# Reshaping a Three-Helix Minibinder Against a Sugar-Transporter Subunit

The target is the PTS lactose/cellobiose transporter subunit IIA from Bacillota, part of a bacterial sugar-uptake system. The surface covered by the binder is mostly helical and mixed in character. Greasy side chains (L6, F9, I12, A13, L72 and L73) lie among polar and charged ones: E5, R19, S20, E24, E50, H76 and Q80.

Target sequence: MEGLELICFEMIAANGSARSYFMEAIAAAKDGDFTEAAALMEEGEKMLEEGHHAHGNLLSQEAGGDKVKVDLLLIHAEDQMMSAETFRIMAGEIIEIYSRLK

The binder is a 93-residue minibinder. Its helix 2 and helix 3 supply the starting contacts. On helix 2, R25 and K26 form salt bridges with target E24 and E50, while F37 packs against L72, L73 and H76. On helix 3, L55, F59 and Y62 meet F9 and its neighbors.

Starting binder sequence: PHNVRKFLEFFERIASRIGDRTARRKLRTAAAELAGFLQFLKRLGLDDPASVRSLLRSFLRYVRSLVASSGDDSELLSWSDEELADETYDFVF

This is the structural model for those sequences.
């Protein structure tokens, strides 16, 4: 189970960092700095890729025959991954809205 | 309600010593998420001391791996897992 918890913390850290970048991107767009907003969105997407890679380690463990026990930490890590994906989409839409305001 | 603050301040001191920006951000966000998760467990009555200490030891192993992969010099490596788990547990409870 220690290996599973480390994977969960890897997911949580990467996906939390992604959300942080997306929130900063929205703030940059609000200030009219769309170049910075785009750069921050790109950084957040790199963090999402790291989160997916960590999640892939979990899937590889299942494919290798080791059953993954579901616990509250794992559920939380999955929740944070879904939250980060939603934030990416919504941040993109919010940035576009700000880009159309005069 | 101040337990989370001491927890976060402890890990902020560690994070501030990390030179790698990505590792620093990861530590800050992971610590904040764990603090919220621990409060969630406390609200549900799922916060028995042995379980919380086990979770904290696992988190500290993650932090050590994060610091080691960044190449940063950190005082964290000089502490025992027991000392860190006891220290951080007292912040939360």
């Amino acid at each position: 189970m220690e290996g599973l918890e480390l994977i969960c913390f890897e997911m949580i850290a990467a996906n939390g960092s992604a959300r942080s970048y997306f929130m900063e991107a929205i703030a940059a767009a609000k200030d009219g700095d769309f170049t910075e907003a785009a750069a921050l969105m790109e950084e957040g997407e790199k963090m999402l890729e790291e989160g997916h890679h960590a999640h892939g380690n979990l899937l590889s463990q299942e494919a290798g025959g080791d059953k993954v026990k579901v616990d509250l930490l794992l559920i939380h890590a999955e929740d944070q991954m879904m939250s980060a994906e939603t934030f990416r989409i919504m941040a993109g839409e919010i940035i576009e809205i700000y880009s159309r305001l005069k | 309600p101040h337990n989370v603050r001491k927890f976060l301040e402890f890990f902020e001191r560690i994070a501030s010593r990390i030179g790698d920006r990505t590792a620093r951000r990861k530590l800050r966000t992971a610590a904040a998420e764990l603090a919220g998760f621990l409060q969630f467990l406390k609200r549900l009555g799922l916060d028995d001391p042995a379980s919380v200490r086990s979770l904290l030891r696992s988190f500290l192993r993650y932090v050590r791996s994060l610091v080691a992969s960044s190449g940063d010099d950190s005082e964290l490596l000089s502490w025992s897992d027991e000392e860190l788990a006891d220290e951080t547990y007292d912040f939360v409870f």

Every structure and every binding effect described here was computed, not measured at the bench. Each variant was compared with the parent, meaning the best design up to that point.

## 1. E33N + Y62F

With these two changes, computed binding went up, and the variant became the parent. E33, on binder helix 2, had packed on target I12, formed a salt bridge with R19 and hydrogen-bonded to H76. N33 gave up the salt bridge, kept I12 and H76, and added a hydrogen bond to Q80. On helix 3, Y62 had packed on F9, E10 and A13; F62 kept those neighbors and also reached L6. Removing the polar hydroxyl probably suited this greasy patch, though the two changes were not separated.

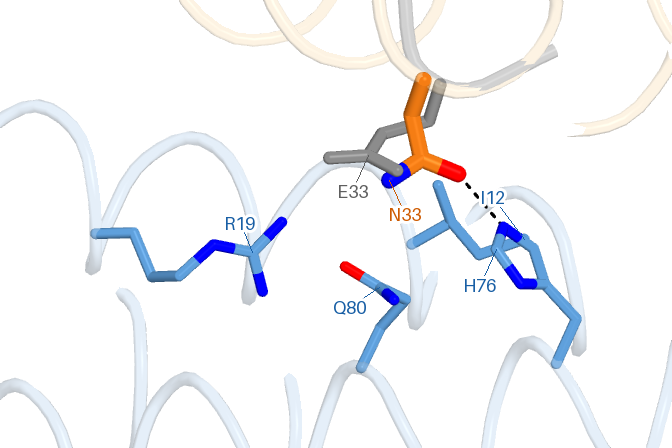
Binder change E33N with target residues I12, R19, H76 and Q80; the old side chain is gray, the new one orange and the target blue. Only one of the repeated predictions is pictured each time, with dashes for its possible hydrogen bonds; the text follows the consensus of the predictions, so the two can differ.

## 2. R25Q + K26R + L55N + F59L

Computed binding went down sharply for this variant, so the parent was kept. The model no longer placed the binder reliably, leaving no new contacts to compare. In the parent, R25 on helix 2 packed on S17 and Y21, hydrogen-bonded to S20 and Y21, and paired with E24. Its neighbor K26 packed on A13 and formed a salt bridge with E50, while its backbone hydrogen-bonded to S17. On helix 3, L55 packed on L73 and F59 on F9. Glutamine carries no charge to pair with E24, which may be part of the cost, but four changes came together.

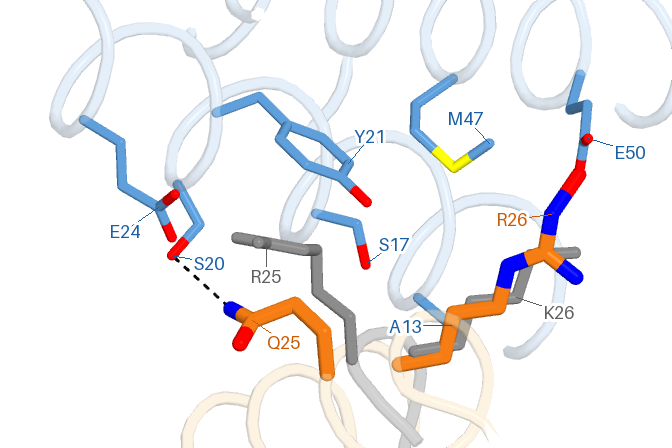
Binder changes R25Q and K26R, with target residues A13, S17, S20, Y21, E24, M47 and E50.

## 3. F37V + F62L

This pair brought a large drop in computed binding, and the parent stayed. Again the predicted placement was too uncertain to read. F37, on helix 2, had packed on L72, L73 and H76; F62, on helix 3, had packed on L6, F9, E10 and A13. Valine is much smaller than phenylalanine, so it would probably fill less of the space beside L72 and L73. How much each change cost remains unknown.

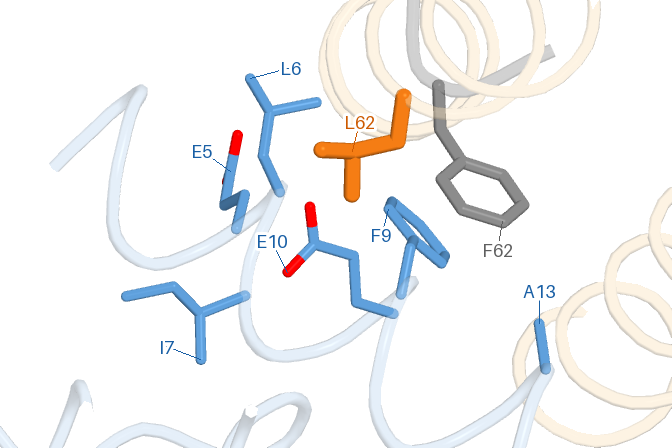
Binder change F62L, laid onto the parent's pose, with target residues E5, L6, I7, F9, E10 and A13.

## 4. S58R + F59Q

For these adjacent changes on helix 3, computed binding fell far below the parent's, and neither was carried forward. The parent's S58 hydrogen-bonded to E5 and packed on E5 and F9, while F59 packed on F9. No dependable pose emerged for the variant. Glutamine puts a polar group where an aromatic ring had met F9, a likely penalty, although the part played by R58 cannot be separated from it.

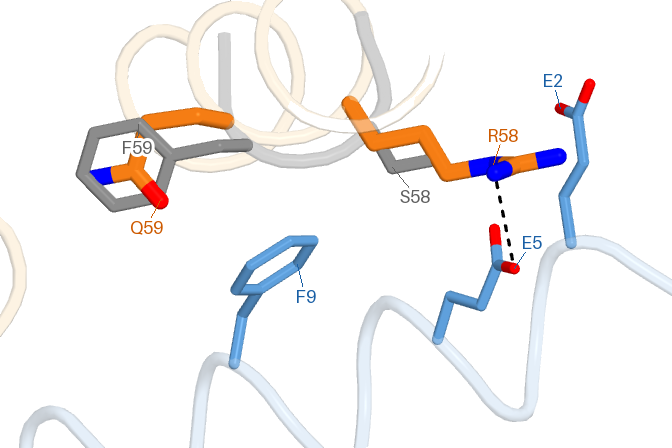
Binder changes S58R and F59Q, with target residues E2, E5 and F9.

## 5. T29L + F62I

Computed binding dropped heavily here, leaving the parent unchanged. T29, on helix 2, packed on G16, and its side chain hydrogen-bonded to the backbone of S17. F62 lay on helix 3 against L6, F9, E10 and A13. The variant's pose could not be trusted, so any replacement contacts are unknown. Leucine's side chain cannot make a hydrogen bond like T29's, which may have contributed alongside the loss of the ring at position 62.

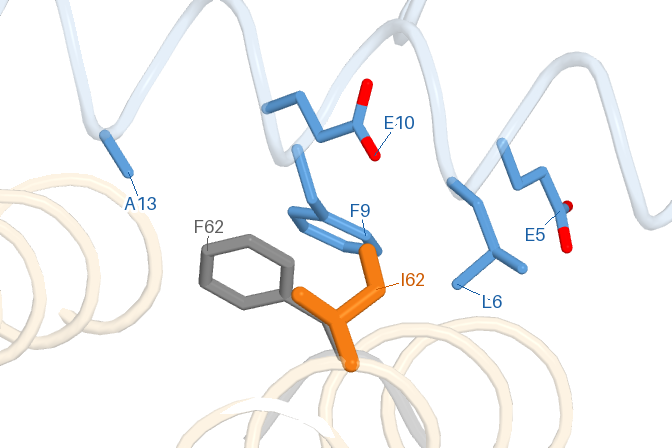
Binder change F62I, laid onto the parent's pose, with target residues E5, L6, F9, E10 and A13.

## 6. S58E + F59I

The result was a steep fall in computed binding, and the parent remained in place. Both helix 3 positions were altered: S58, which hydrogen-bonded to E5, and F59, which packed on F9. The model offered no clear placement of the variant. E58 would bring a negative charge toward the target's own negative E5, so repulsion is a reasonable suspicion, but F59I changed at the same time.

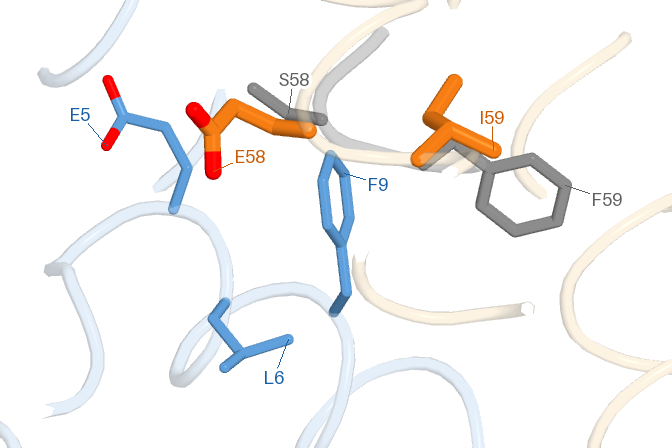
Binder changes S58E and F59I, with target residues E5, L6 and F9.

## 7. S51Y + S58T

Computed binding went up with this pair, and the variant became the new parent. S51, on helix 3, had made no steady contact with the target; the side chain of Y51 hydrogen-bonded to the backbone of L73. T58 kept the hydrogen bond to E5 and the packing on E5 and F9, and added L6. Elsewhere, the loop residue L46 now packed on L72, while N33 no longer packed on H76. Threonine's extra methyl group plausibly helped it reach L6, though the gain belongs to the pair.

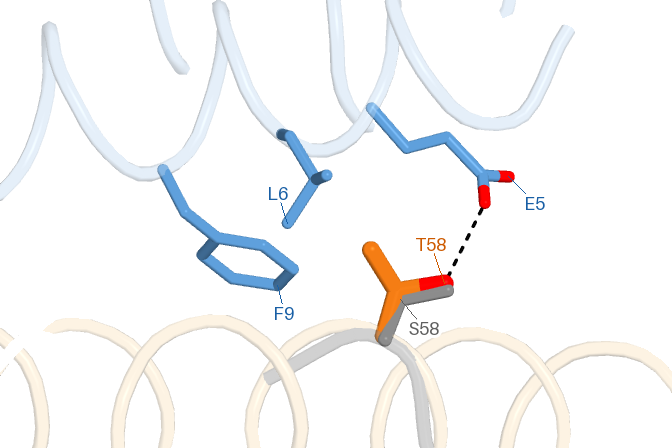
Binder change S58T, with target residues E5, L6 and F9.

## 8. L46K + Y51V

This variant's computed binding was far lower, so the parent held. K46, in the loop before helix 3, still packed on L72, as L46 had. V51, on helix 3, lost the hydrogen bond that Y51 made to the backbone of L73 and touched nothing steadily. Placing a charged lysine against greasy L72 was probably unfavorable, but these modest contact changes do not fully explain so large a fall.

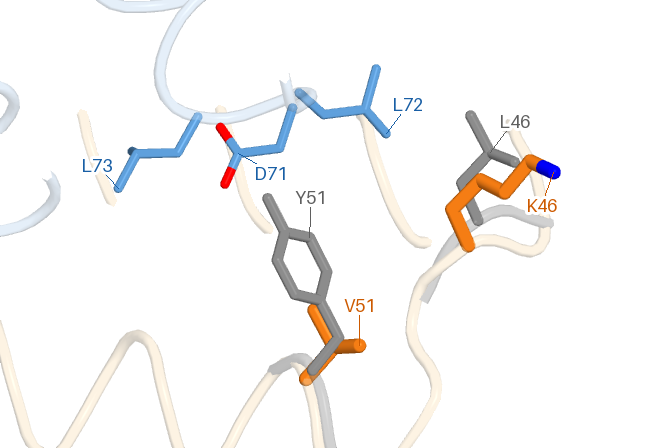
Binder changes Y51V and L46K, with target residues D71, L72 and L73.

## 9. A30I + T58W

Computed binding was essentially level with the parent's, and the changes were not kept. On helix 2, A30 had packed only on A13; I30 also reached F9 and I12. On helix 3, W58 still packed on E5, L6 and F9 but lost T58's hydrogen bond to E5. The added greasy contact may have been offset by that lost bond.

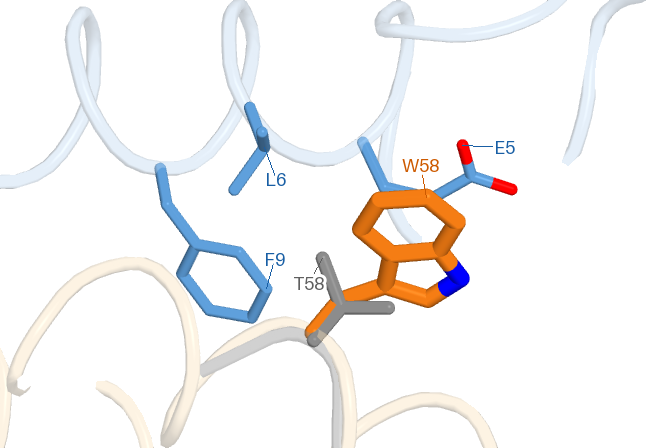
Binder change T58W, with target residues E5, L6 and F9.

## 10. R25L + F37M + Y51R + L55W

Together these changes lowered computed binding, though the model still placed the binder clearly, and the parent stayed. On helix 2, L25 packed on S17, S20 and Y21 but lost the hydrogen bond to S20 and the salt bridge with E24. M37 kept L72 and H76 but not L73. On helix 3, R51 gave up the bond to L73 for a faint touch on L72, while W55 packed on both L72 and L73. Binder R21 newly paired with E24, T29 hydrogen-bonded to S17, and S54 to E5. Losing R25's charge is a plausible cost that these gains did not cover.

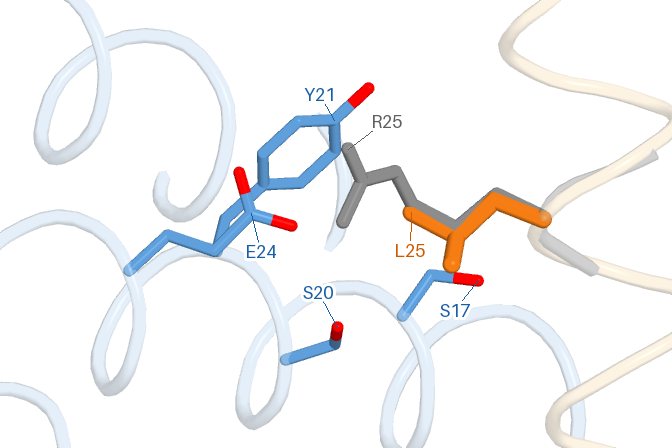
Binder change R25L, with target residues S17, S20, Y21 and E24.

## 11. R25E + L55I + F59D + F62M

Computed binding collapsed relative to the parent, which was retained. One change fell on helix 2, at the residue that pairs with E24. The other three fell on helix 3, where L55 packed on L73, F59 on F9, and F62 on L6, F9, E10 and A13. No trustworthy pose was available. E25 would set a negative charge near negative E24, probably replacing attraction with repulsion, but the four effects remain entangled.

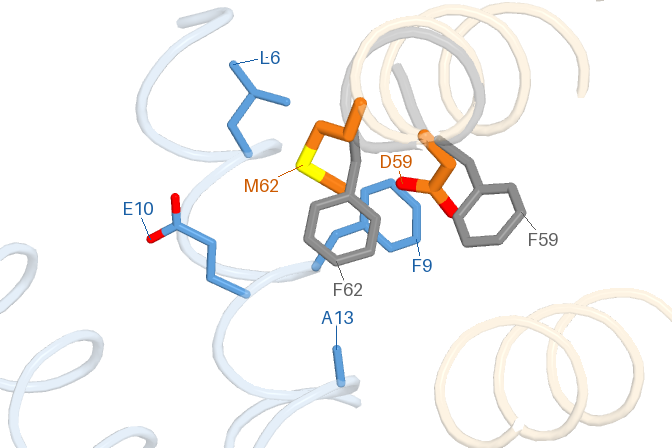
Binder changes F62M and F59D, laid onto the parent's pose, with target residues L6, F9, E10 and A13.

## 12. Y51K + F59Y

These two helix 3 changes sent computed binding down by a wide margin, and the parent was kept. K51 lost the hydrogen bond to the backbone of L73 and only grazed E5. Y59 still packed on F9, just as F59 had. The loop residue L46 also lost its packing on L72. The contacts do not account for the size of the drop.

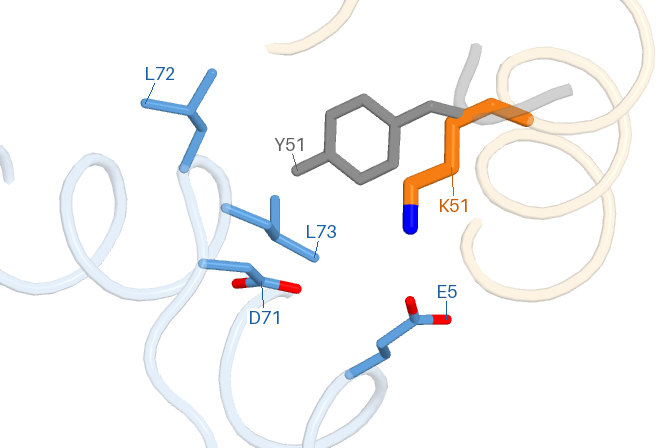
Binder change Y51K, with target residues E5, D71, L72 and L73.

## 13. R25H + L55W + F59M + F62Y

Once more computed binding was much lower, and the parent was unaltered. R25 on helix 2 had held S17, S20, Y21 and E24; L55, F59 and F62 on helix 3 had covered L73, F9 and the surface around them. The variant's placement was too doubtful to interpret. Histidine is usually uncharged near neutral pH, so it would probably be a weaker partner for E24 than arginine. The other changes may have mattered as much.

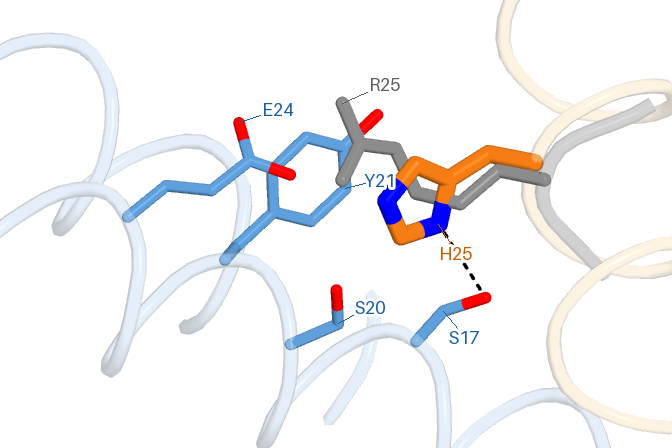
Binder change R25H, with target residues S17, S20, Y21 and E24.

## 14. R5E + T29H + Y51S + F62Y

Computed binding fell a long way with this set, leaving the parent in place. On helix 1, neither R5 nor E5 of the binder touched the target steadily. On helix 2, H29 kept G16, packed on S17 and S20 and hydrogen-bonded to S20, but lost T29's bond to the backbone of S17. On helix 3, S51 made no steady contact, and Y62 kept F9, E10 and A13 but lost L6. R25 no longer packed on S17, nor L46 on L72. Tyrosine's polar hydroxyl may fit poorly near L6, but that alone cannot be shown to explain the fall.

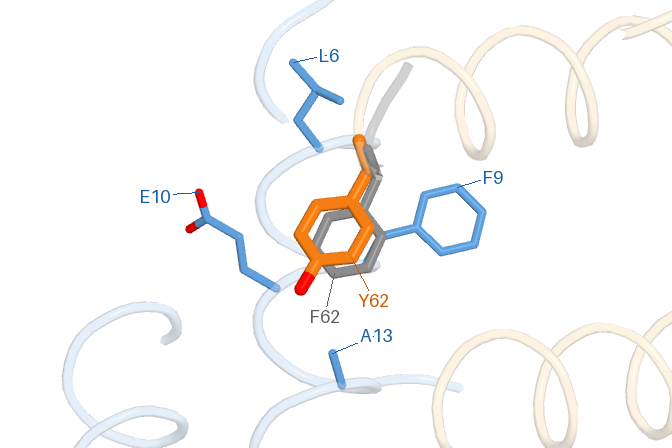
Binder change F62Y, with target residues L6, F9, E10 and A13.

## 15. N33D + S54H + R61E + S65R

Computed binding went up, and all four changes passed into the new parent. On helix 2, D33 packed on I12, H76 and Q80 and kept the hydrogen bond to H76, but not the one to Q80. The rest lie on helix 3. H54 hydrogen-bonded to and packed on E5, which S54 had only grazed. E61 traded R61's salt bridge with E2 for packing on L6, and R65 made just a slight contact with L6. Y51 lost its bond to the backbone of L73, and T58 its bond to E5. The firmer contact from H54 is a plausible contributor, but no single change can claim the gain.

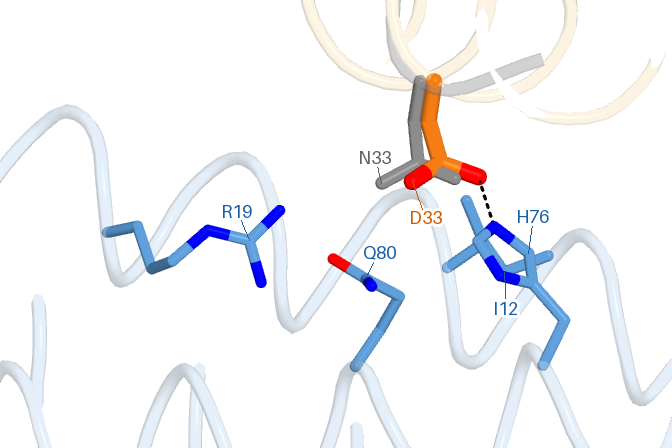
Binder change N33D, with target residues I12, R19, H76 and Q80.

## 16. K6A + S70A

Computed binding was practically unchanged, and the parent was kept. K6 on helix 1 and S70 on helix 3 had no steady contact with the target, and neither did their alanine replacements. T29 gained a hydrogen bond to S17, while L46 lost its packing on L72. With both altered side chains away from the interface, a neutral result is unsurprising.

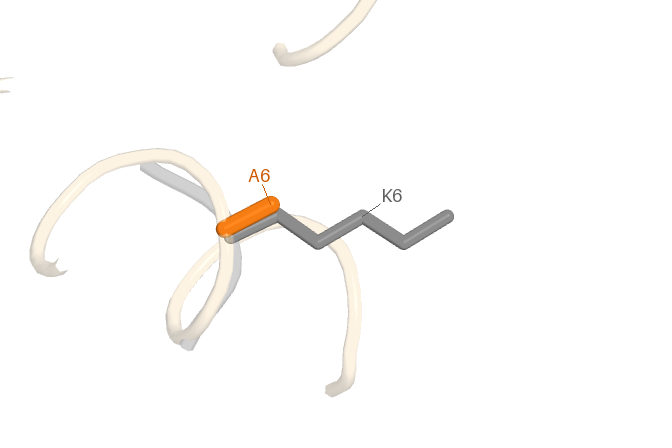
Binder change K6A, with no target residue close enough to be drawn.

## 17. F40M + L60A

This variant matched the parent closely in computed binding, so the parent stood. F40 on helix 2 and L60 on helix 3 made no steady target contact, before or after the changes. That absence fits the flat result.

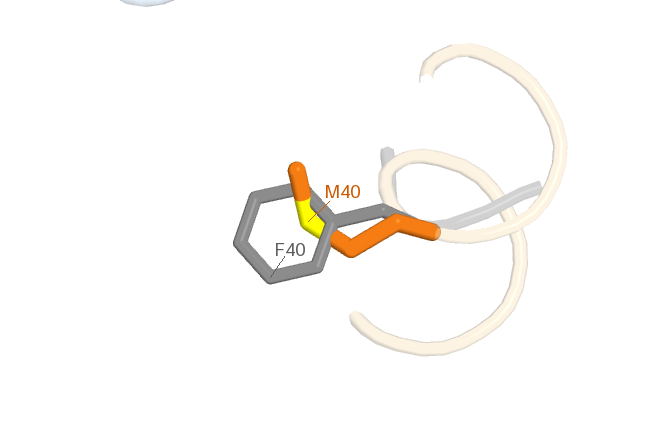
Binder change F40M, with no target residue close enough to be drawn.

## The final design

The best design overall was the parent set by N33D + S54H + R61E + S65R. It also carries Y62F, S51Y and S58T from earlier variants. Its computed binding was far better than the starting design's, with a confidently predicted interface.

Final binder sequence: PHNVRKFLEFFERIASRIGDRTARRKLRTAAADLAGFLQFLKRLGLDDPAYVRHLLRTFLEFVRRLVASSGDDSELLSWSDEELADETYDFVF

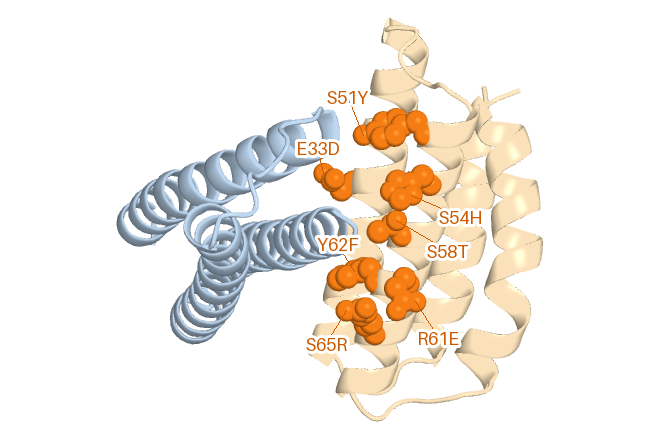
The whole final complex, with the target pale blue, the binder pale orange and side chains that differ from the start shown as orange spheres.

## What this target wants from a binder

The predictions favor an aromatic, nonpolar center on helix 3. F59 packs on target F9, and every variant that replaced it lost heavily, whether the newcomer was aliphatic, polar, charged or tyrosine. F62 covers F9, E10 and A13; leucine, isoleucine, methionine and tyrosine all appeared in much weaker variants. Other changes were always present, so these are strong patterns rather than isolated proofs.

Around that center, F37 on helix 2 suits L72, L73 and H76, and L55 on helix 3 suits L73. Variants that altered either were predicted to be weaker. At the charged edge, R25 answers E24, and K26 answers E50. Neutral or negative replacements for R25 appeared only in weaker variants, while K26 was tested just once, in a crowded set.

Position 33 favors a short polar side chain near I12, H76 and Q80: asparagine, then aspartate, each arrived with a gain. Threonine at 58 and histidine at 54 suit the area around E5, again as members of successful groups. Position 58 also tolerated tryptophan alongside A30I. Y51 came in with a gain, but its bond to L73 later vanished while computed binding rose, so that bond does not seem essential.

The predictions therefore advise against disturbing the aromatic contacts with F9, removing the positive charge facing E24, or bringing negative charge toward E5 or E24. Positions that never touch the target, such as 6, 40, 60 and 70, offered little to gain or lose in the changes tried.